The target is a bacterial AAA family ATPase.

Target sequence: MEKALKLLPLGTSDFENLRHRDQIYVDKTDMICELASVPGKFFFARPRRFGKSLLLSTFESLFRDGLKNFQGLKIEQLWTDKSTYKVIKLDFSRVKPEGTFEDFCQYFDNYLEAQFSLIGFKKEDNGLFLSNQIEIFLAGLSSSSLVLLIDEYDAPLTACLDNKEFFERVRNYLSRFYGILKANDRVLRFLFITGIKKFNKTSIFSELNNLSDVSLSPRFGTLLGYTHEEVETYFDGYLTQSASVLSVSRDELLRSLTKQYDGFCFERTTTKKVFAPWSLLKFFSEPEVGLLIIGLKAAEGPLR

Starting minibinder: MKTKEEFKKLAKEIFDRGKREGKSKEEVFLEMMRLQKEARKHPDKKVVMEVLAYSDELIFRFNYGLN

The predicted pose of the binder on its target:
């Protein structure tokens, strides 16, 4: 085949950029539609580099602009919502505590102010705490008009995990924000929170009404990561190219990749396995280097 | 400097010990974070990323009571 391959999505976490550049997009939009179709509040934990940020960017594009960037995807025939929404996407890795607790509060407040300003919030010099002003702003929004997406929700807490007093102060400060969301449940169309770990002892989840933890749901076990079938379908050209470069059969290459990078399972039955996306994409980008890593000879070398 | 395989073995030992000794999710997470901090010192970025991904999966499995 002489046709040029689509670009690998390696290093792209913005859905609209990925679509505009015609990069490979492994279509998960049937499951995305299932999550997004009715108002809901969800928590979804996955390992680093599994595509959480791309997922949130995909929700952002869907709710803000409808099907504009979804041509040819499964959701195009499934999505019936004609509305568009105000969308705020928060990345809490941007507000890790450094310095004093007061420094953290200032960084967190400044970040919130900046993000809410994108949908029309304007802070006033009236003596009220930022949290009170945001709550008043939210109360003024129409019912079911706001989508809120939170990436790396656990990052500020993880950054101070080994300092119990500081951790509790940071957790309590974050709880004020989640309390505002609870009090303004009327305005939320969709809330989606991602991270690596659900903190068992945090009051954050007890403050959010009806937050559904779908991290272990069989319905969404393959929402992130690439299945065998998806690798064969979406990366067919890269499998053929890499097999040619390495002078192995396509089947032999796929078996080696499976042995090395497959085996992530996010449901109890252990029957729905996925490849780690970053590892697979990195291999396809440099298959000669990857030969040494995927162990076509590795078991003989290091184990001898 | 530890190899990728050595880091992954240590991550599995943290997981297995946590299960065996009935450690809390927070205790296991803290031990994994310390391992990840050491792994980030590795000069090969591919090794770092693979160790982080593997240990993140073990964190997930421990948090949700999976084997």
């Amino acid at each position: 085949m002489e046709k040029a391959l689509k670009l690998l999505p390696l290093g792209t976490s913005d859905f609209e950029n990925l679509r505009h550049r015609d990069q490979i997009y492994v279509d998960k939009t049937d499951m995305i539609c299932e999550l997004a179709s009715v108002p809901g509040k969800f928590f979804f934990a996955r390992p680093r580099r599994f595509g959480k940020s791309l997922l949130l960017s995909t929700f952002e594009s869907l709710f803000r602009d409808g099907l504009k960037n979804f041509q040819g995807l499964k959701i195009e025939q499934l999505w019936t919502d004609k509305s568009t929404y105000k969308v705020i996407k928060l990345d809490f890795s941007r507000v890790k505590p450094e310095g004093t607790f007061e420094d953290f509060c200032q960084y967190f407040d400044n970040y919130l102010e900046a993000q809410f300003s994108l949908i029309g919030f304007k802070k006033e010099d009236n003596g009220l705490f930022l949290s009170n002003q945001i709550e008043i702003f939210l109360a003024g929004l129409s019912s079911s008009s706001l989508v809120l997406l939170i990436d790396e929700y656990d990052a500020p807490l993880t950054a101070c995990l080994d300092n119990k007093e500081f951790f509790e102060r940071v957790r309590n400060y974050l709880s004020r924000f989640y309390g505002i969301l609870k009090a303004n449940d009327r305005v939320l169309r969709f809330l989606f929170i991602t991270g690596i770990k659900k903190f068992n002892k945090t009051s954050i989840f007890s403050e959010l009404n009806n937050l559904s933890d779908v991290s272990l749901s069989p319905r969404f076990g393959t929402l992130l990561g690439y299945t065998h079938e998806e690798v064969e379908t979406y990366f067919d050209g890269y499998l053929t190219q890499s097999a040619s470069v390495l002078s192995v059969s396509r089947d032999e290459l796929l078996r080696s990749l499976t042995k090395q990078y497959d085996g992530f399972c996010f449901e109890r039955t252990t029957t729905k396995k996925v490849f780690a996306p970053w590892s697979l994409l990195k291999f396809f980008s440099e298959p000669e280097v990857g030969l040494l890593i995927i162990g076509l000879k590795a078991a003989e070398g290091p184990l001898r | 400097m530890k190899t990728k395989e050595e880091f992954k073995k240590l991550a599995k030992e943290i997981f297995d010990r946590g299960k065996r000794e009935g450690k809390s999710k927070e205790e296991v997470f803290l031990e994994m974070m310390r391992l990840q901090k050491e792994a980030r010192k590795h000069p090969d970025k591919k090794v770092v990323m693979e160790v982080l991904a593997y240990s993140d999966e073990l964190i997930f499995r421990f948090n949700y009571g999976l084997n």

All structures and effects described here are computed predictions, not measurements.

## Round 1: Met49

The substitution p.Met49Gln replaces a methionine in binder helix 3 that rests against target Arg49 and Trp278. With it included, the binder is predicted to track the starting design closely. Glutamine keeps both contacts and adds a hydrogen bond to Arg49, perhaps trading hydrophobic character for a polar interaction of similar value. The starting sequence remains the working design.

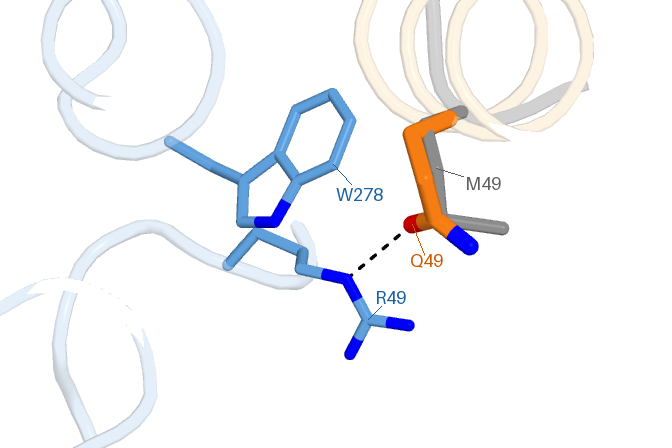
Binder p.Met49Gln, with the old side chain in gray, the new one in orange, and target Arg49 and Trp278 in blue. Throughout, dashed lines are the polar contacts of just the one model drawn; only those that persist from model to model count as bonds in the text.

## Round 2: Tyr64

In helix 3, p.Tyr64Ala removes a ring that lies against target Asp213, Ser215 and Leu216 and hydrogen-bonds to the first two. The variant is modelled to perform far worse than the working design. It cannot be placed reliably on the target, but alanine's lack of both ring and hydroxyl is a likely cause.

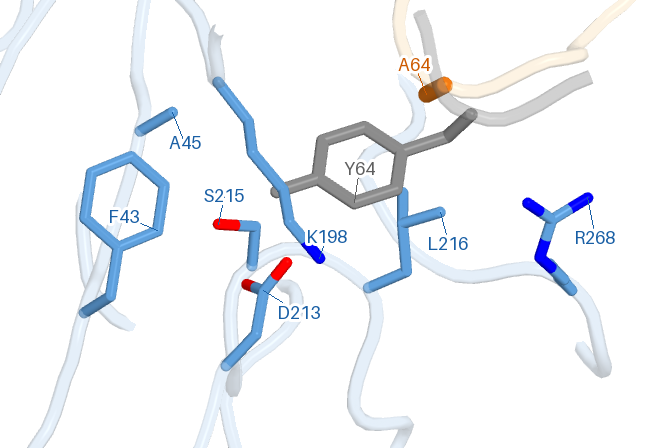
Binder p.Tyr64Ala among target residues including Asp213, Ser215 and Leu216.

## Round 3: Arg61

The helix 3 arginine replaced in p.Arg61Phe donates a hydrogen bond to the backbone of target Cys265. The result is a large loss of predicted affinity, with no trustworthy bound arrangement. Phenylalanine cannot donate that bond, and its rigid ring may fit poorly where a flexible chain lay.

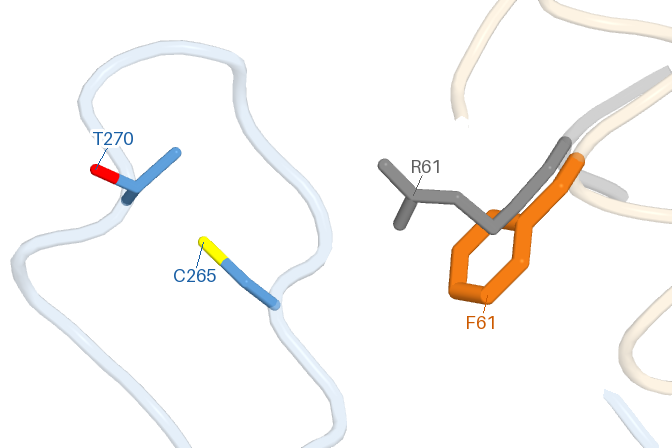
Binder p.Arg61Phe with target Cys265 and Thr270.

## Round 4: Phe60

With p.Phe60Asp, a carboxylate replaces the helix 3 ring nestled among target Ala45, Ser215, Leu216 and Phe266. Predicted affinity goes down sharply. The variant's placement is uncertain, but burying a charge in this largely nonpolar pocket would probably be costly.

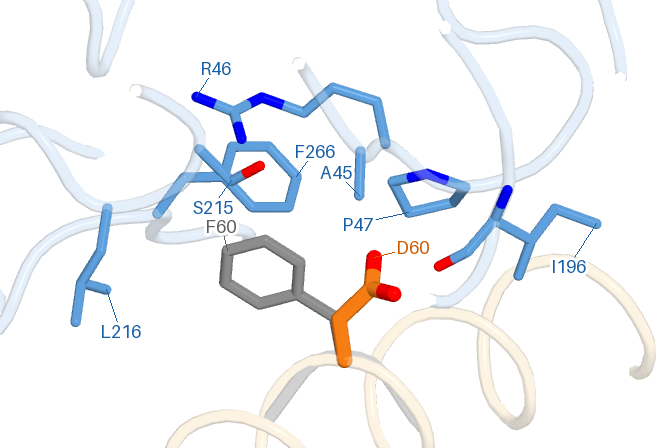
Binder p.Phe60Asp laid onto the earlier design's pose, near target Ala45, Ser215, Leu216 and Phe266.

## Round 5: Lys46

The substitution p.Lys46Glu reverses the charge of a helix 3 residue touching target Lys282. The computed strength of binding holds about steady, and the working design keeps its lysine. Glutamate still touches Lys282 but forms no salt bridge, which may be why the opposite charge brings no clear benefit. Elsewhere, binder Tyr64 picks up a contact with target Lys198.

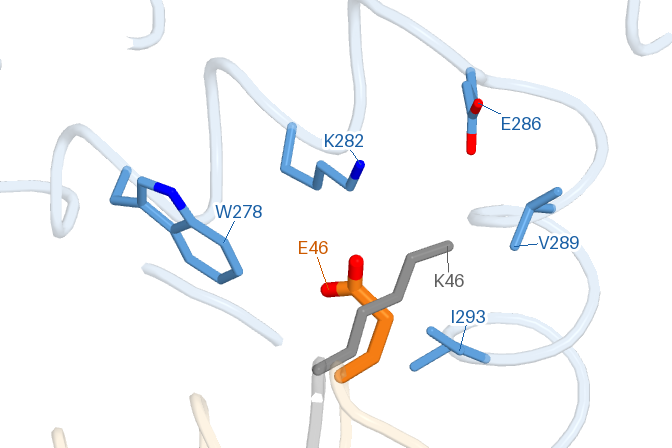
Binder p.Lys46Glu among target residues including Trp278, Lys282 and Glu286.

## Round 6: Leu66

In the binder's terminal loop, p.Leu66His changes a leucine that leans on target Leu216 and Arg268. With histidine there, the binder is expected to underperform the working design by a wide margin. No dependable complex emerges, so it is only an inference that a polar ring suits this spot less well than an aliphatic chain.

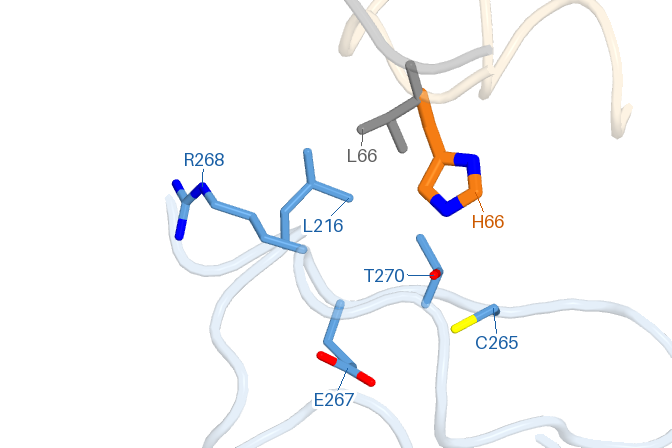
Binder p.Leu66His near target Leu216, Cys265 and Arg268.

## Round 7: Leu52

The substitution p.Leu52Lys puts a positive charge in helix 3, where leucine lies against target Arg48. In the prediction, this variant performs worse than the working design. Lysine still touches Arg48 but brings its charge close to both that residue and target Arg49. Repulsion is the likely reason, although several contacts elsewhere also shift.

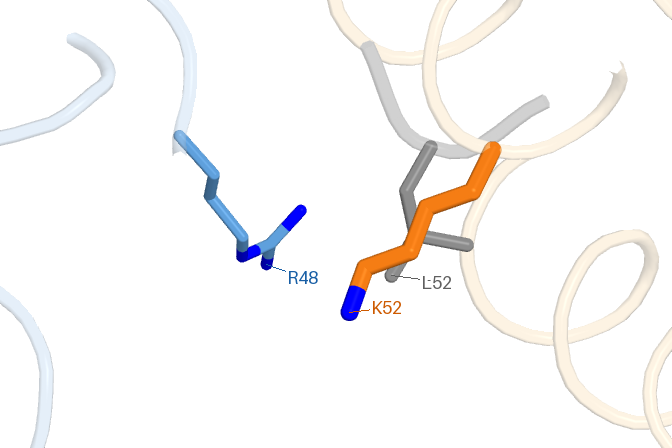
Binder p.Leu52Lys with target Arg48.

## Round 8: Phe60

In p.Phe60Val, a small branched side chain replaces the ring that contacts target Ala45, Ser215, Leu216 and Phe266. This leads to a large loss of predicted affinity. Valine reaches only target Pro47 and Phe266, and binder Ile59 loses touch with target Lys197. Being nonpolar is apparently not enough, and the pocket seems to need bulk as well.

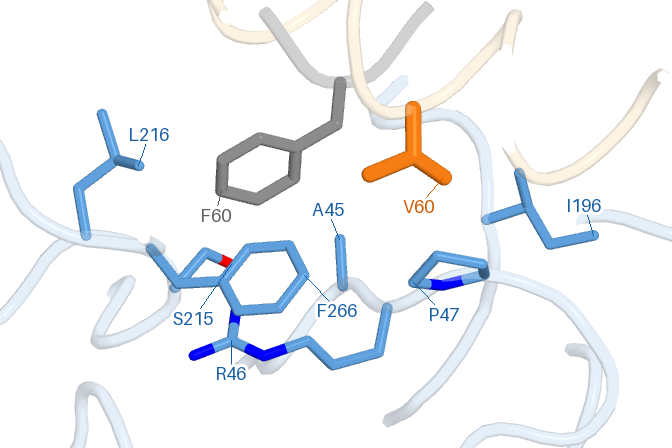
Binder p.Phe60Val near target Ala45, Pro47, Leu216 and Phe266.

## Round 9: Lys25

In helix 2, p.Lys25Asp reverses the charge of a residue that only grazes target Lys197 and Asn200. Predicted affinity goes up substantially, and the variant becomes the working design.

Aspartate forms a salt bridge with target Lys197. Binder Phe29 now reaches target Ile196, which binder Asp56 no longer touches, and binder Asn63 meets target Lys197 and Lys198. Exchanging a positive charge for a negative one beside this lysine-rich target loop plausibly helps it settle against the binder.

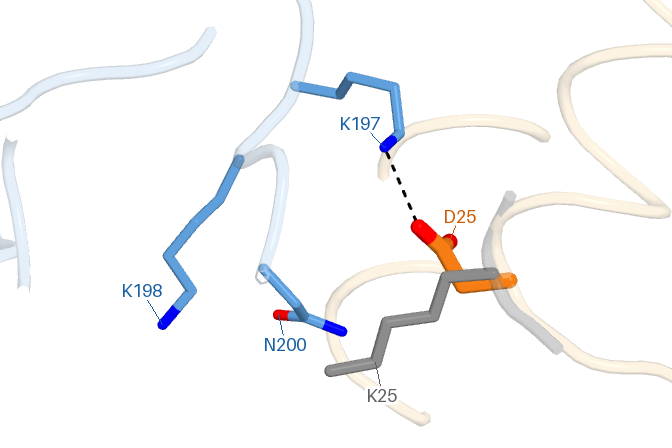
Binder p.Lys25Asp with target Lys197, Lys198 and Asn200.

## Round 10: Phe60 alongside Asp25

Here p.Phe60Val is made in the design carrying Asp25, where the ring still contacts target Ala45, Ser215, Leu216 and Phe266. The modelled strength of binding shrinks, so phenylalanine stays. Valine touches target Arg46 and Phe266, and the salt bridge from binder Asp25 to target Lys197 disappears. The penalty is milder than in round 8, but again suggests an underfilled pocket.

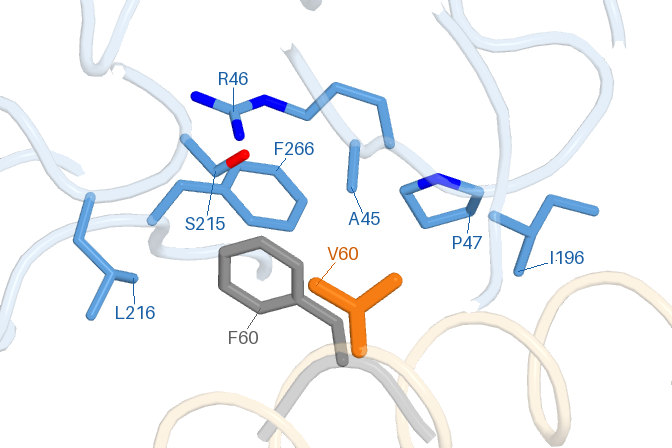
Binder p.Phe60Val near target Ala45, Arg46, Leu216 and Phe266.

## Round 11: Glu57

The substitution p.Glu57Tyr replaces a helix 3 glutamate resting on target Phe264. With tyrosine included, the binder is predicted to outbind the working design, and the substitution is carried forward with Asp25.

Tyrosine spreads across target Phe264, Cys265 and Phe266 and hydrogen-bonds to the Cys265 backbone. A ring with a polar tip probably suits this aromatic loop better than a carboxylate does. Among other shifts, binder Glu50 reaches target Tyr261, and binder Asp25 exchanges its salt bridge for a hydrogen bond to target Asn200.

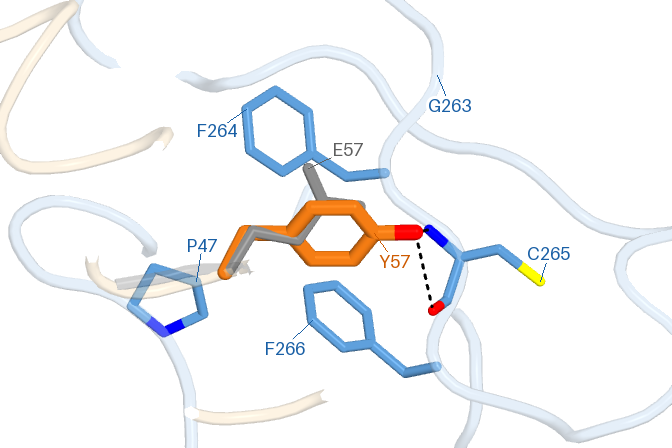
Binder p.Glu57Tyr near target Phe264, Cys265 and Phe266.

## Round 12: Met49

With p.Met49Glu, an acid replaces the binder methionine lying on target Arg49 and Trp278. The variant is computed to perform on par with the working design, which keeps methionine. Glutamate retains both contacts and forms a salt bridge with Arg49, while binder Glu50 loses target Tyr261. That loss, or the cost of stripping water from the charges, may offset the new bridge.

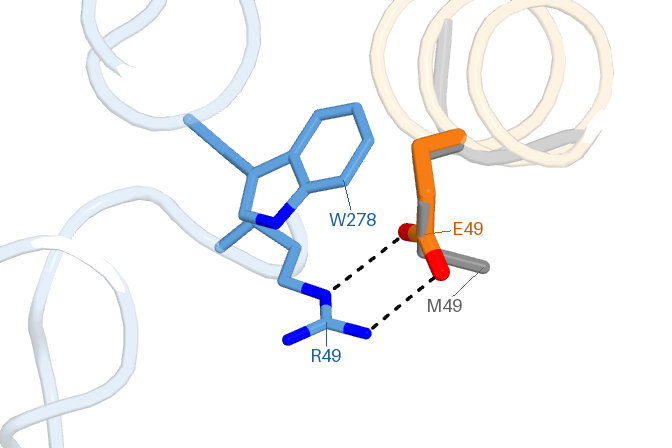
Binder p.Met49Glu with target Arg49 and Trp278.

## Round 13: Asp56

The helix 3 aspartate replaced in p.Asp56Pro touches target Pro47, Arg48 and Ile196, holding Arg48 through a salt bridge and a hydrogen bond to its backbone. The outcome is a steep loss of predicted affinity.

Proline keeps only the Pro47 contact. Helix 2 also gives up interactions, including the hydrogen bond from binder Gln36 to target Arg48. Proline can supply neither of aspartate's polar bonds and may also distort helix 3, and this round cannot separate the two effects.

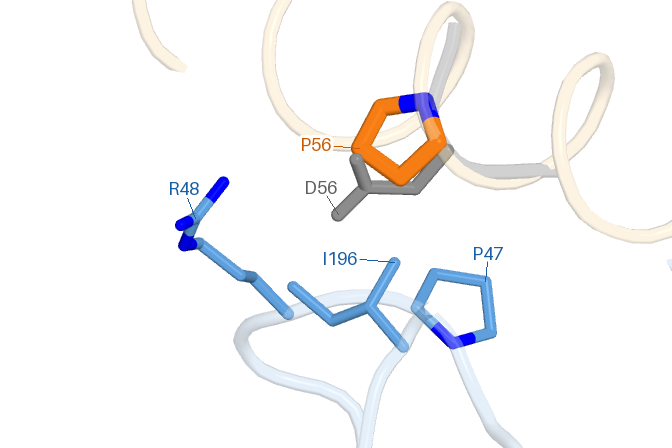
Binder p.Asp56Pro with target Pro47, Arg48 and Ile196.

## Round 14: Glu26

In helix 2, p.Glu26Arg replaces a glutamate in marginal contact with target Leu161 and Lys201. Predicted affinity goes down relative to the working design, so glutamate stays. Arginine lies against target Phe199, and the binder sits differently on the target. Added positive charge near the lysine-rich loop may be responsible, but the changed placement makes a local explanation uncertain.

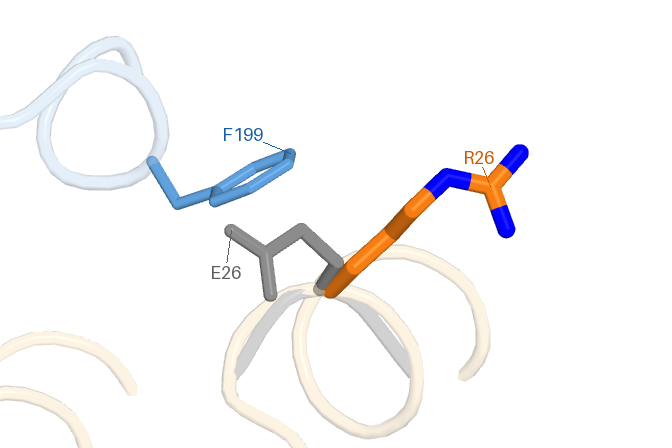
Binder p.Glu26Arg with target Phe199, the old binder laid onto the new pose.

## The resulting design

The best design of the series carries p.Lys25Asp and p.Glu57Tyr. It is predicted to bind far better than the starting design, and its interface is modelled with confidence.

Final sequence: MKTKEEFKKLAKEIFDRGKREGKSDEEVFLEMMRLQKEARKHPDKKVVMEVLAYSDYLIFRFNYGLN

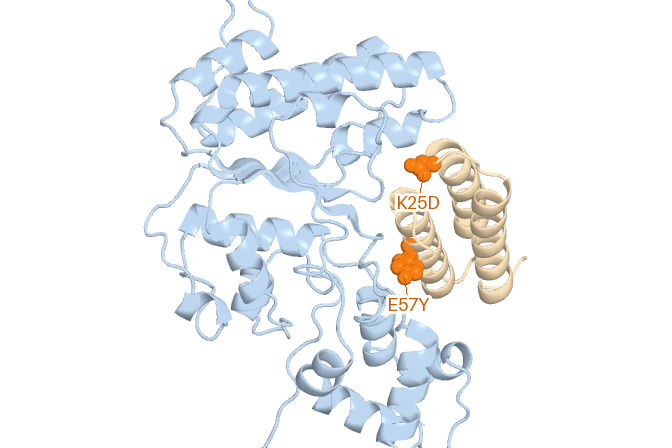
The whole final complex, with the target in pale blue, the binder in pale orange, and binder Asp25 and Tyr57 as orange spheres.

The predictions favor an interface carried largely by binder helix 3. Phe60 fills the pocket around target Ala45, Leu216 and Phe266, while Tyr64 offers a ring and hydrogen bonds to target Asp213 and Ser215. Binder Asp56 pairs with target Arg48, and binder Tyr57 covers the target loop from Phe264 to Phe266. Binder position 66 favors leucine over histidine. Position 61 favors arginine over phenylalanine, although its original hydrogen bond is not seen in the final model. On helix 2, position 25 favors a short acidic side chain facing target Lys197 and Asn200.

Binder positions 46 and 49 tolerate the polar replacements tried, with no clear predicted gain even from an added hydrogen bond or salt bridge at 49. The predictions disfavor shrinking the aromatics at 60 and 64, placing proline at 56, and presenting positive charge at 25, 26 or 52, where the binder faces the target's lysines and arginines.